The binder covers a stretch of β-sheet on its target, ribosome-binding factor A from Schleiferiaceae, together with a neighbouring loop and the side of a helix.

Target sequence: MKANRVARVESFLQEEFGSLFQKIGKNTFPGVLISVTAVKITPDLSIARIYLSVFPYEKHKDVKLYLDENYVAIKQEAAKLVGKHLRIMPDLHFLIDEAFEKEAEIDKLLKEGGENPIK

Starting nanobody: DVQLVESGGGLVQPGGSLRLSCAASESIYKIPFIAWYRQGPGEQRELVAVIDLQGNTNYADSVKGRFTISRDNAKNMVYLLMSNLRPEDTAVYYCNRNDRPPWGQGTQVTVSS

Predicted starting complex, target first:
Amino acid sequence: MKANRVARVESFLQEEFGSLFQKIGKNTFPGVLISVTAVKITPDLSIARIYLSVFPYEKHKDVKLYLDENYVAIKQEAAKLVGKHLRIMPDLHFLIDEAFEKEAEIDKLLKEGGENPIK
Amino acid sequence: DVQLVESGGGLVQPGGSLRLSCAASESIYKIPFIAWYRQGPGEQRELVAVIDLQGNTNYADSVKGRFTISRDNAKNMVYLLMSNLRPEDTAVYYCNRNDRPPWGQGTQVTVSS
């Protein structure tokens, strides 16, 4: 079982960042959905890793670039959403969901004869 | 690894309603997107609707306001409720995770008077 406090904060952040990224998708990337698939936070609540998936998948690099270029503004918006529940806003690290990329790589390898350069 | 099986298609008159079902072989609570696509005769497959883990949705402009996608994680089901159907909605409908193989057999929807 996960630690009580950390698990509750991660679940709360996943919900609030879900709302934030729904707005970013609609406002900045028409026709694109950005889903929060997981949140992992350090026990001292100083760093939050926000795992994202992007639909359609080919838009994921554009989304990542936007997040990197607009980090300060996005963190400020996130602080408005979570400020009632966290005293200090964690540093945010945005990561594209690697599980989807692994499945796409497997599908590609099956078409190309099974090469696996990662392992 | 997850198989998605479409059902619920049929013949319906213009203006009618139909609910399509997408049954998953495994739990869908971790699958970030499930979408409905359709392919009419001689046409390219097009996105109809998509739903994410949080219940957020997008729709093709041609179906907006008439179709509703939903997911029921407890039943491992995704639905497409189609209302006010038009002859142009005639197609084979597919559900898929993100426009990638494997594709199911689909379910035929025919809107004809």
């Amino acid at each position: 079982m996960k630690a009580n406090r950390v698990a509750r904060v991660e679940s709360f952040l996943q919900e609030e960042f879900g709302s934030l990224f729904q707005k970013i998708g609609k406002n900045t990337f028409p026709g694109v959905l950005i889903s929060v698939t997981a949140v992992k936070i350090t026990p001292d609540l100083s760093i939050a890793r926000i795992y994202l998936s992007v639909f359609p998948y080919e838009k994921h690099k554009d989304v990542k670039l936007y997040l990197d270029e607009n980090y300060v503004a996005i963190k400020q918006e996130a602080a408005k959403l979570v400020g009632k529940h966290l005293r200090i806003m964690p540093d945010l690290h945005f990561l594209i969901d690697e599980a989807f990329e692994k499945e796409a790589e497997i599908d590609k390898l099956l078409k190309e004869g099974g090469e696996n350069p990662i392992k | 690894d997850v198989q998605l099986v479409e059902s619920g298609g049929g013949l319906v008159q213009p203006g009618g309603s139909l609910r399509l079902s997408c049954a998953a072989s495994e739990s869908i609570y971790k699958i970030p997107f499930i979408a409905w696509y359709r392919q009419g005769p001689g046409e390219q497959r097009e996105l109809v609707a998509v739903i994410d883990l949080q219940g957020n949705t997008n729709y093709a402009d041609s179906v907006k306001g008439r179709f509703t996608i939903s997911r029921d994680n407890a039943k491992n089901m995704v639905y497409l409720l189609m209302s006010n159907l038009r002859p142009e909605d005639t197609a084979v409908y597919y559900c898929n995770r993100n426009d990638r193989p494997p594709w199911g057999q689909g379910t035929q929807v025919t809107v004809s008077s």

Numbering is sequential along each chain, with no antibody scheme applied. All structures here are computational predictions, and each mutation's effect is calculated from the modelled interface rather than measured.

At the outset, binder F33 in CDR1 lies across target L33, S35, S53, V54 and F55. CDR2 meets the same sheet and reaches target Q22 on the helix, while CDR3 forms salt bridges with target E103 and D107. Each step modifies the reference, the best design so far, and is compared with it.

## Step 1: N58F

N58F is predicted to leave binding about the same. The CDR2 asparagine rests against target L33, whereas phenylalanine meets target G31 in the loop. Binder R100 also loses its salt bridges to target E103 and D107. The starting design remains the reference.

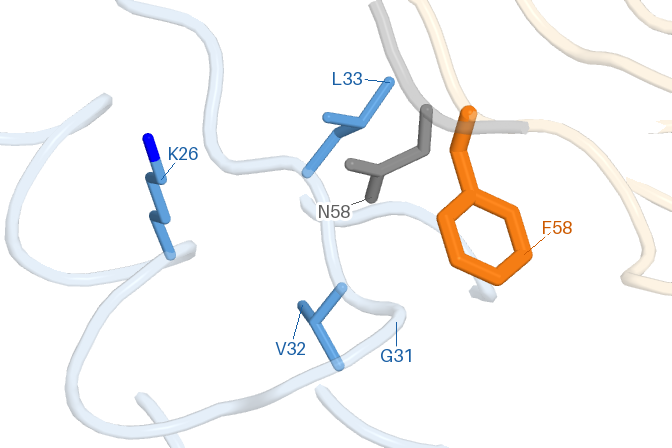
N58F beside target G31, V32 and L33, with the old side chain gray, the new one orange and target residues blue. In every panel, a dashed line is a polar contact in that particular model; the text follows the consensus of the predictions, so the two can differ.

## Step 2: N98G/R100K

Together, N98G/R100K are expected to enhance affinity, and both carry forward. Glycine gives up most of the asparagine's contact with target F55, as binder A35 also loses touch with that ring. Lysine finds no steady partner where arginine paired with target E103 and D107. These losses do not explain the gain, and neither mutation can be credited alone.

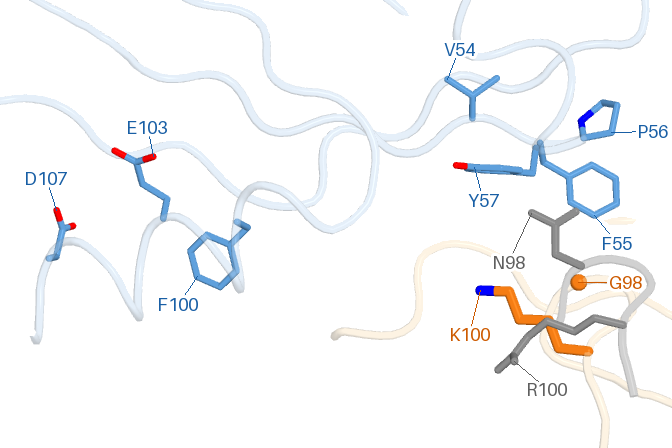
N98G/R100K with target F55, E103 and D107.

## Step 3: V50L/D52L

V50L/D52L is predicted to impair binding severely. In the reference, binder V50 sits against target L33 and F55, and binder D52 against target S35. The variant cannot be placed reliably, so crowding at 50 and lost polarity at 52 are only possible causes.

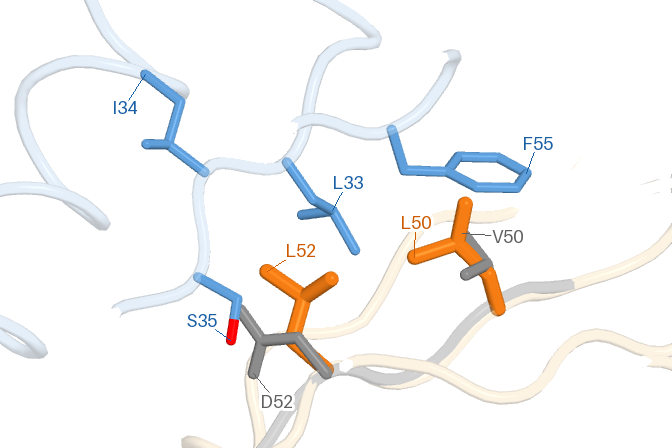
V50L/D52L laid onto the reference pose, near target L33, S35 and F55.

## Step 4: V50Y

V50Y is expected to reduce affinity sharply. No dependable binding pose emerges. The space beside target L33 and F55 probably suits a compact valine and cannot take a tyrosine ring.

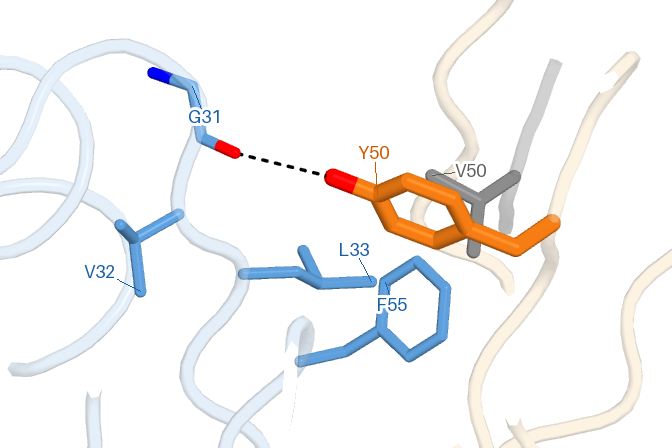
V50Y near target G31, L33 and F55.

## Step 5: P32L/F33L

The CDR1 pair P32L/F33L is predicted to impair binding greatly. It replaces both the proline against target T37 and S53 and the aromatic ring spanning the sheet. The variant's position is uncertain, and this step cannot separate the two effects.

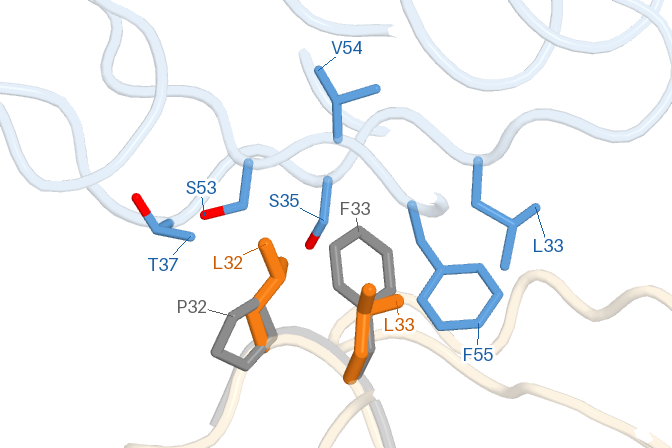
P32L/F33L laid onto the reference pose, with target L33, T37, S53 and F55.

## Step 6: L53F

With L53F, expected affinity is essentially unchanged. Phenylalanine keeps leucine's contact with target T37 and extends over target S35 and V36. However, binder Q54 loses its contact with target G18 and its hydrogen bond to the target V36 backbone, and binder D52 leaves target S35. Gains and losses may cancel, and leucine stays.

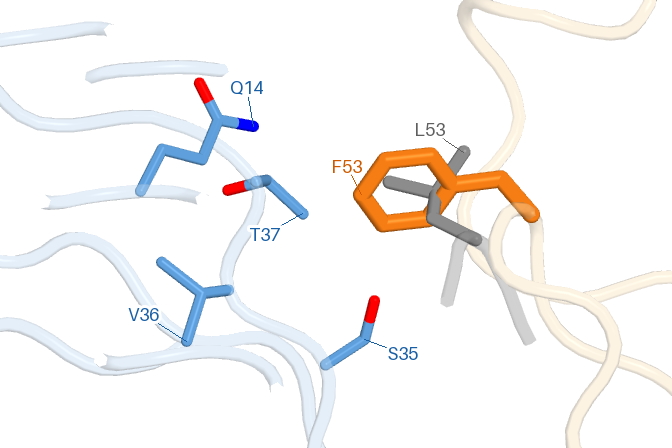
L53F beside target S35, V36 and T37.

## Step 7: D52N

D52N is predicted to improve binding and joins the reference. Aspartate lay against target S35; asparagine touches target L33 and hydrogen-bonds to the target I34 backbone. The backbones of binder P32 and L53 now bond to target S35, and binder F33 reaches target I34. Unlike a carboxylate, an amide can donate a hydrogen bond and carries no charge to bury, which plausibly lets both loops settle onto the strand.

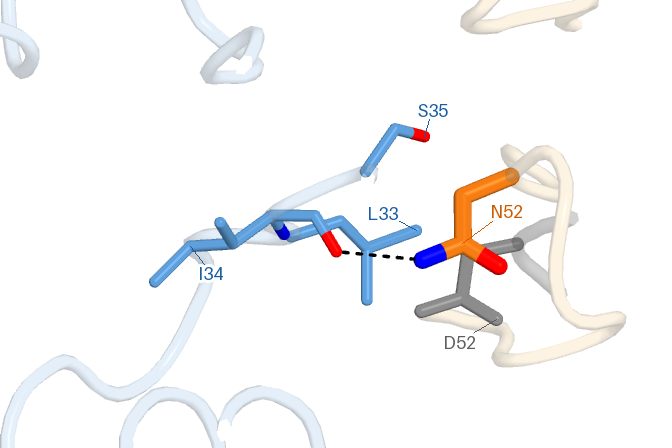
D52N alongside target L33, I34 and S35.

## Step 8: F33Y

F33Y is expected to reduce affinity steeply. Tyrosine hydrogen-bonds to target E101 and the target V54 backbone, but no longer covers target L33, I34 and S35. Binder L53 also loses its backbone bond to target S35. Accommodating the hydroxyl seems to draw the ring off that strand, at a cost the new bonds do not repay.

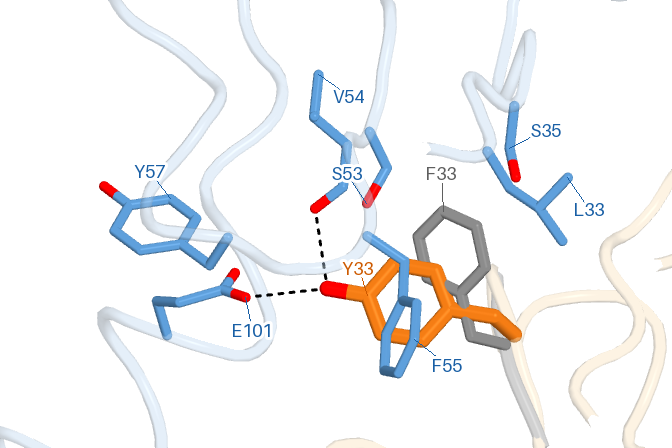
F33Y among target L33, S35, V54, F55 and E101.

## Step 9: P32D/N52R

Combining P32D/N52R is predicted to impair binding heavily. In the reference, the proline backbone bonds to target S35 and the asparagine to the target I34 backbone. The variant has no trustworthy pose, though charged groups may be hard to accommodate at such closely fitted positions.

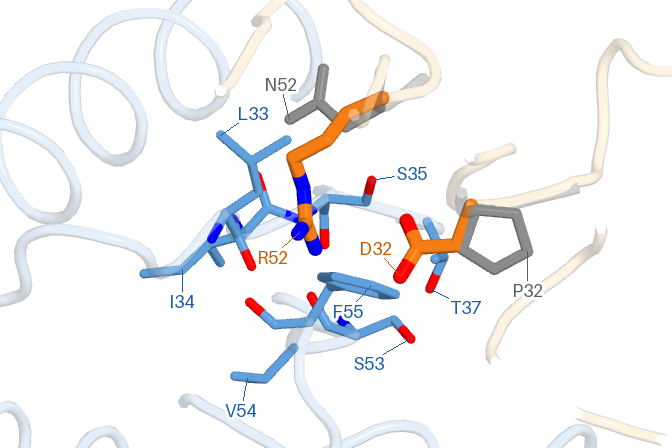
P32D/N52R laid onto the reference pose, near target I34, S35, T37 and S53.

## Step 10: N56F

N56F is expected to enhance affinity and is kept. Asparagine touched only target Q22, while phenylalanine lies against both S19 and Q22 on the target helix. The broader ring probably buries more surface, since even polar residues offer carbon atoms to pack against.

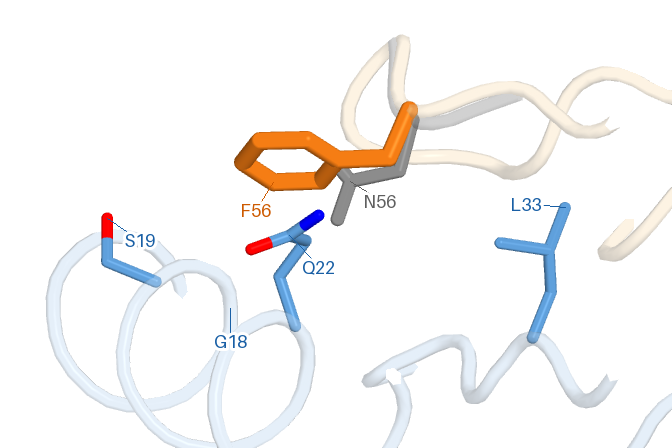
N56F beside target G18, S19 and Q22.

## Step 11: L53R

L53R is predicted to impair binding markedly. Arginine retains the backbone bond to target S35 and the contact with target T37, and adds a hydrogen bond to the latter's backbone. The contacts do not account for the loss; partial burial of a charge is one possibility.

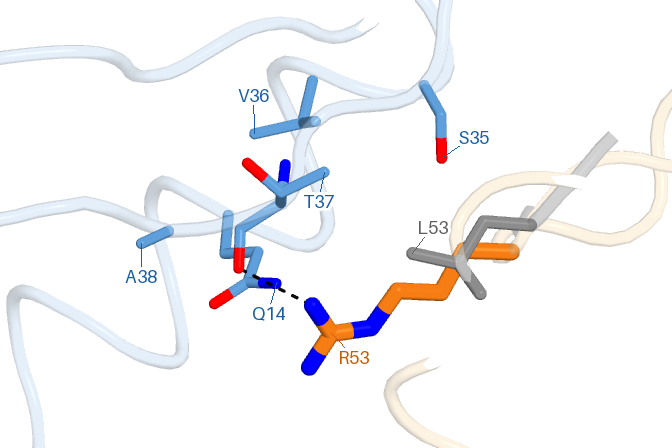
L53R with target Q14, S35 and T37.

## Step 12: P32L/F56N

P32L/F56N is expected to reduce affinity substantially. The binder shifts, and leucine meets target T37 and F100 without proline's contact with target S53 or backbone bond to target S35. The restored asparagine keeps target Q22 but gives up S19. Binder N52 and L53 lose their bonds to target I34 and S35, respectively. Undoing step 10 probably contributes, as may the disturbed hydrogen bonds.

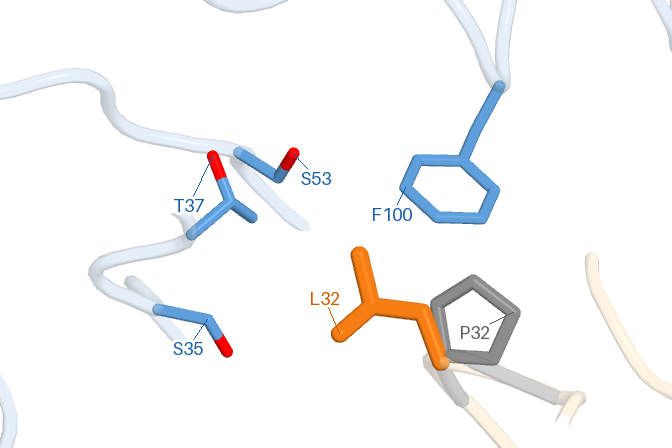
P32L near target S35, T37, S53 and F100, with the old binder laid onto the new pose.

## Step 13: I51L

Predicted binding is much the same after I51L. Either side chain only grazes target L33, so the swap has little apparent bearing on the interface. The reference keeps isoleucine.

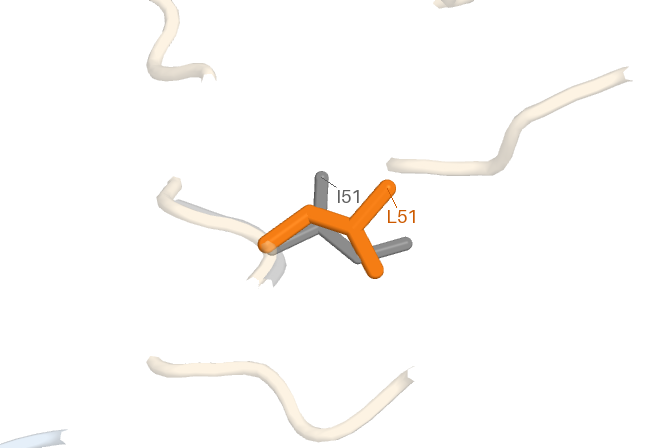
I51L with the old binder laid onto the new pose and no target residue close enough to draw.

## Step 14: N52P

N52P is predicted to impair binding strongly. Proline still touches target L33 but cannot supply asparagine's hydrogen bond to the target I34 backbone, and binder F56 slips off target S19. This supports a role for the amide, although proline may also distort CDR2.

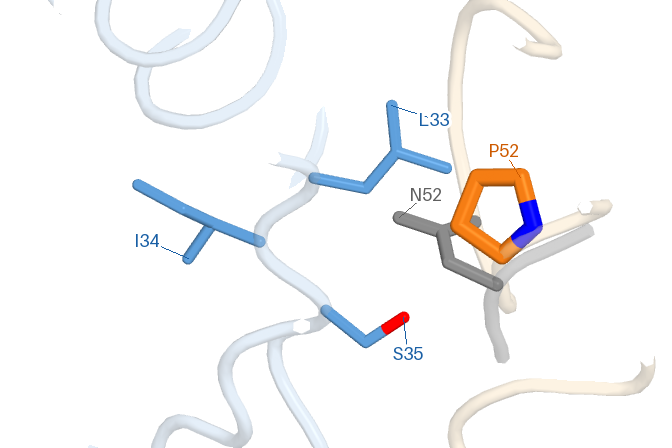
N52P beside target L33, I34 and S35.

## Step 15: G98L

G98L is expected to reduce affinity. Leucine rests against target F55, which glycine scarcely reaches, so the contacts alone do not explain the result. CDR3 may benefit from glycine's small size or backbone freedom, a reading also consistent with step 2.

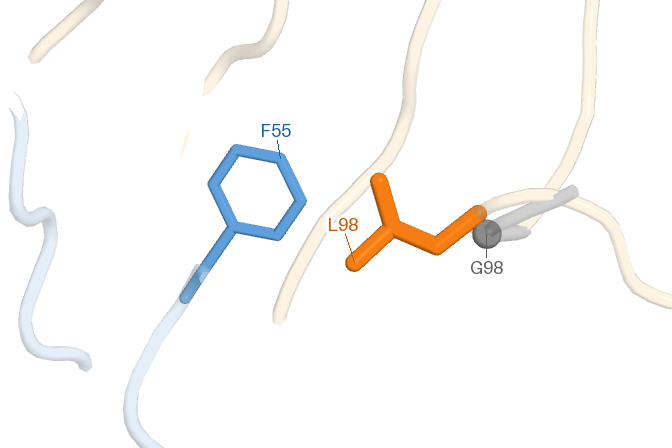
G98L and target F55, with the old binder laid onto the new pose.

## Step 16: P32H/L53V

The pair P32H/L53V is predicted to impair binding severely. Histidine preserves proline's contacts and adds a hydrogen bond to target S53. Valine touches target S35 but loses leucine's backbone bond to it and its reach to target T37. Those losses or the missing rigidity of proline could be responsible.

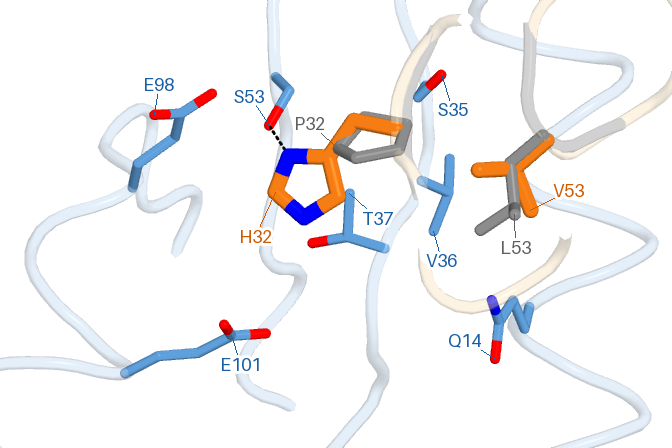
P32H/L53V with target S35, T37 and S53.

## Step 17: F33W

F33W is expected to reduce affinity greatly. Tryptophan holds on to target V54 and F55 but loses target L33, I34, S35 and S53, suggesting that the larger ring cannot sit in the same place. Binder L53 loses its backbone bond to target S35, and binder D99 approaches the like-charged target E58.

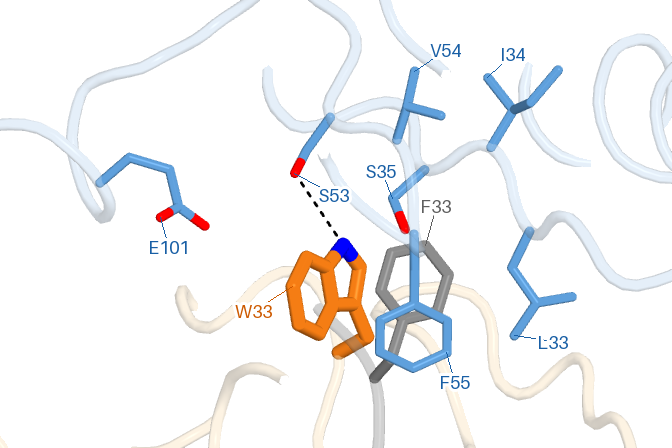
F33W among target L33, S35, S53, V54 and F55.

## Step 18: F33L

On its own, F33L is predicted to impair binding sharply. Of the phenylalanine's partners, leucine keeps only target F55. The backbone bonds from binder P32 and L53 to target S35 disappear, and binder N52 trades its bond to target I34 for one to S35. The flat ring appears to help hold these neighbours in position.

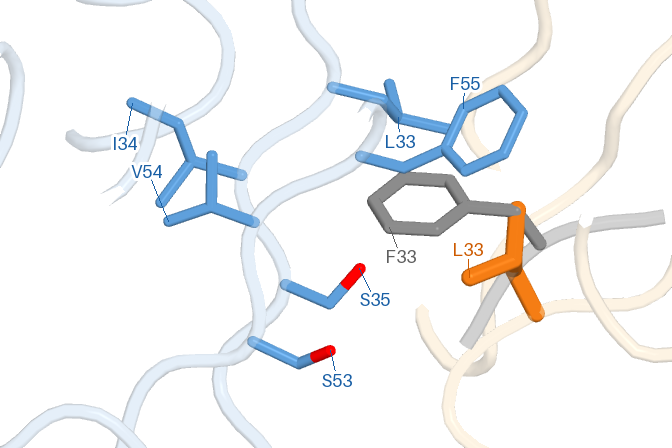
Binder F33L with target L33, I34, S35 and F55.

## What the target favors

The best design is the reference from step 10, carrying D52N/N56F/N98G/R100K. It is predicted to bind far better than the starting nanobody, and its interface is modelled with confidence.

Final sequence: DVQLVESGGGLVQPGGSLRLSCAASESIYKIPFIAWYRQGPGEQRELVAVINLQGFTNYADSVKGRFTISRDNAKNMVYLLMSNLRPEDTAVYYCNRGDKPPWGQGTQVTVSS

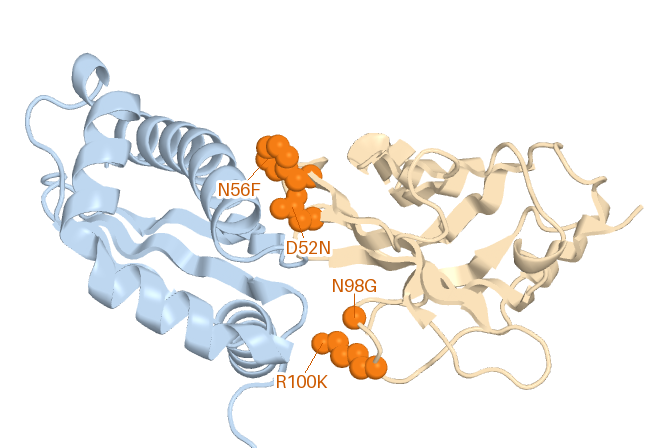
The whole final complex, with the target pale blue, the binder pale orange and side chains that differ from the start as orange spheres.

The predictions favor a closely fitted hydrophobic centre. Binder F33 spans the sheet, with V50 against target L33 and F55 and framework L47 also against target F55. Phenylalanine is strongly preferred to tyrosine, tryptophan or leucine at binder position 33, and both variants with a larger residue at 50 fare poorly.

Around that centre, they favor hydrogen bonds along the target strand: binder N52 to the target I34 backbone, the binder P32 and L53 backbones to target S35, and binder Q54 to the target V36 backbone. Binder position 52 suits a neutral amide, and 53 accepts leucine or phenylalanine but not arginine. Proline is the safest choice at 32, although it is only ever replaced alongside another mutation.

At the binder's edges, the predictions favor phenylalanine at 56 against the target helix and glycine over leucine at 98. Positions 51 and 58 tolerate the changes tried, and the salt bridges of binder R100 appear dispensable. They weigh against added bulk or charge over the sheet, and against new hydrogen bonds that come at the expense of central packing.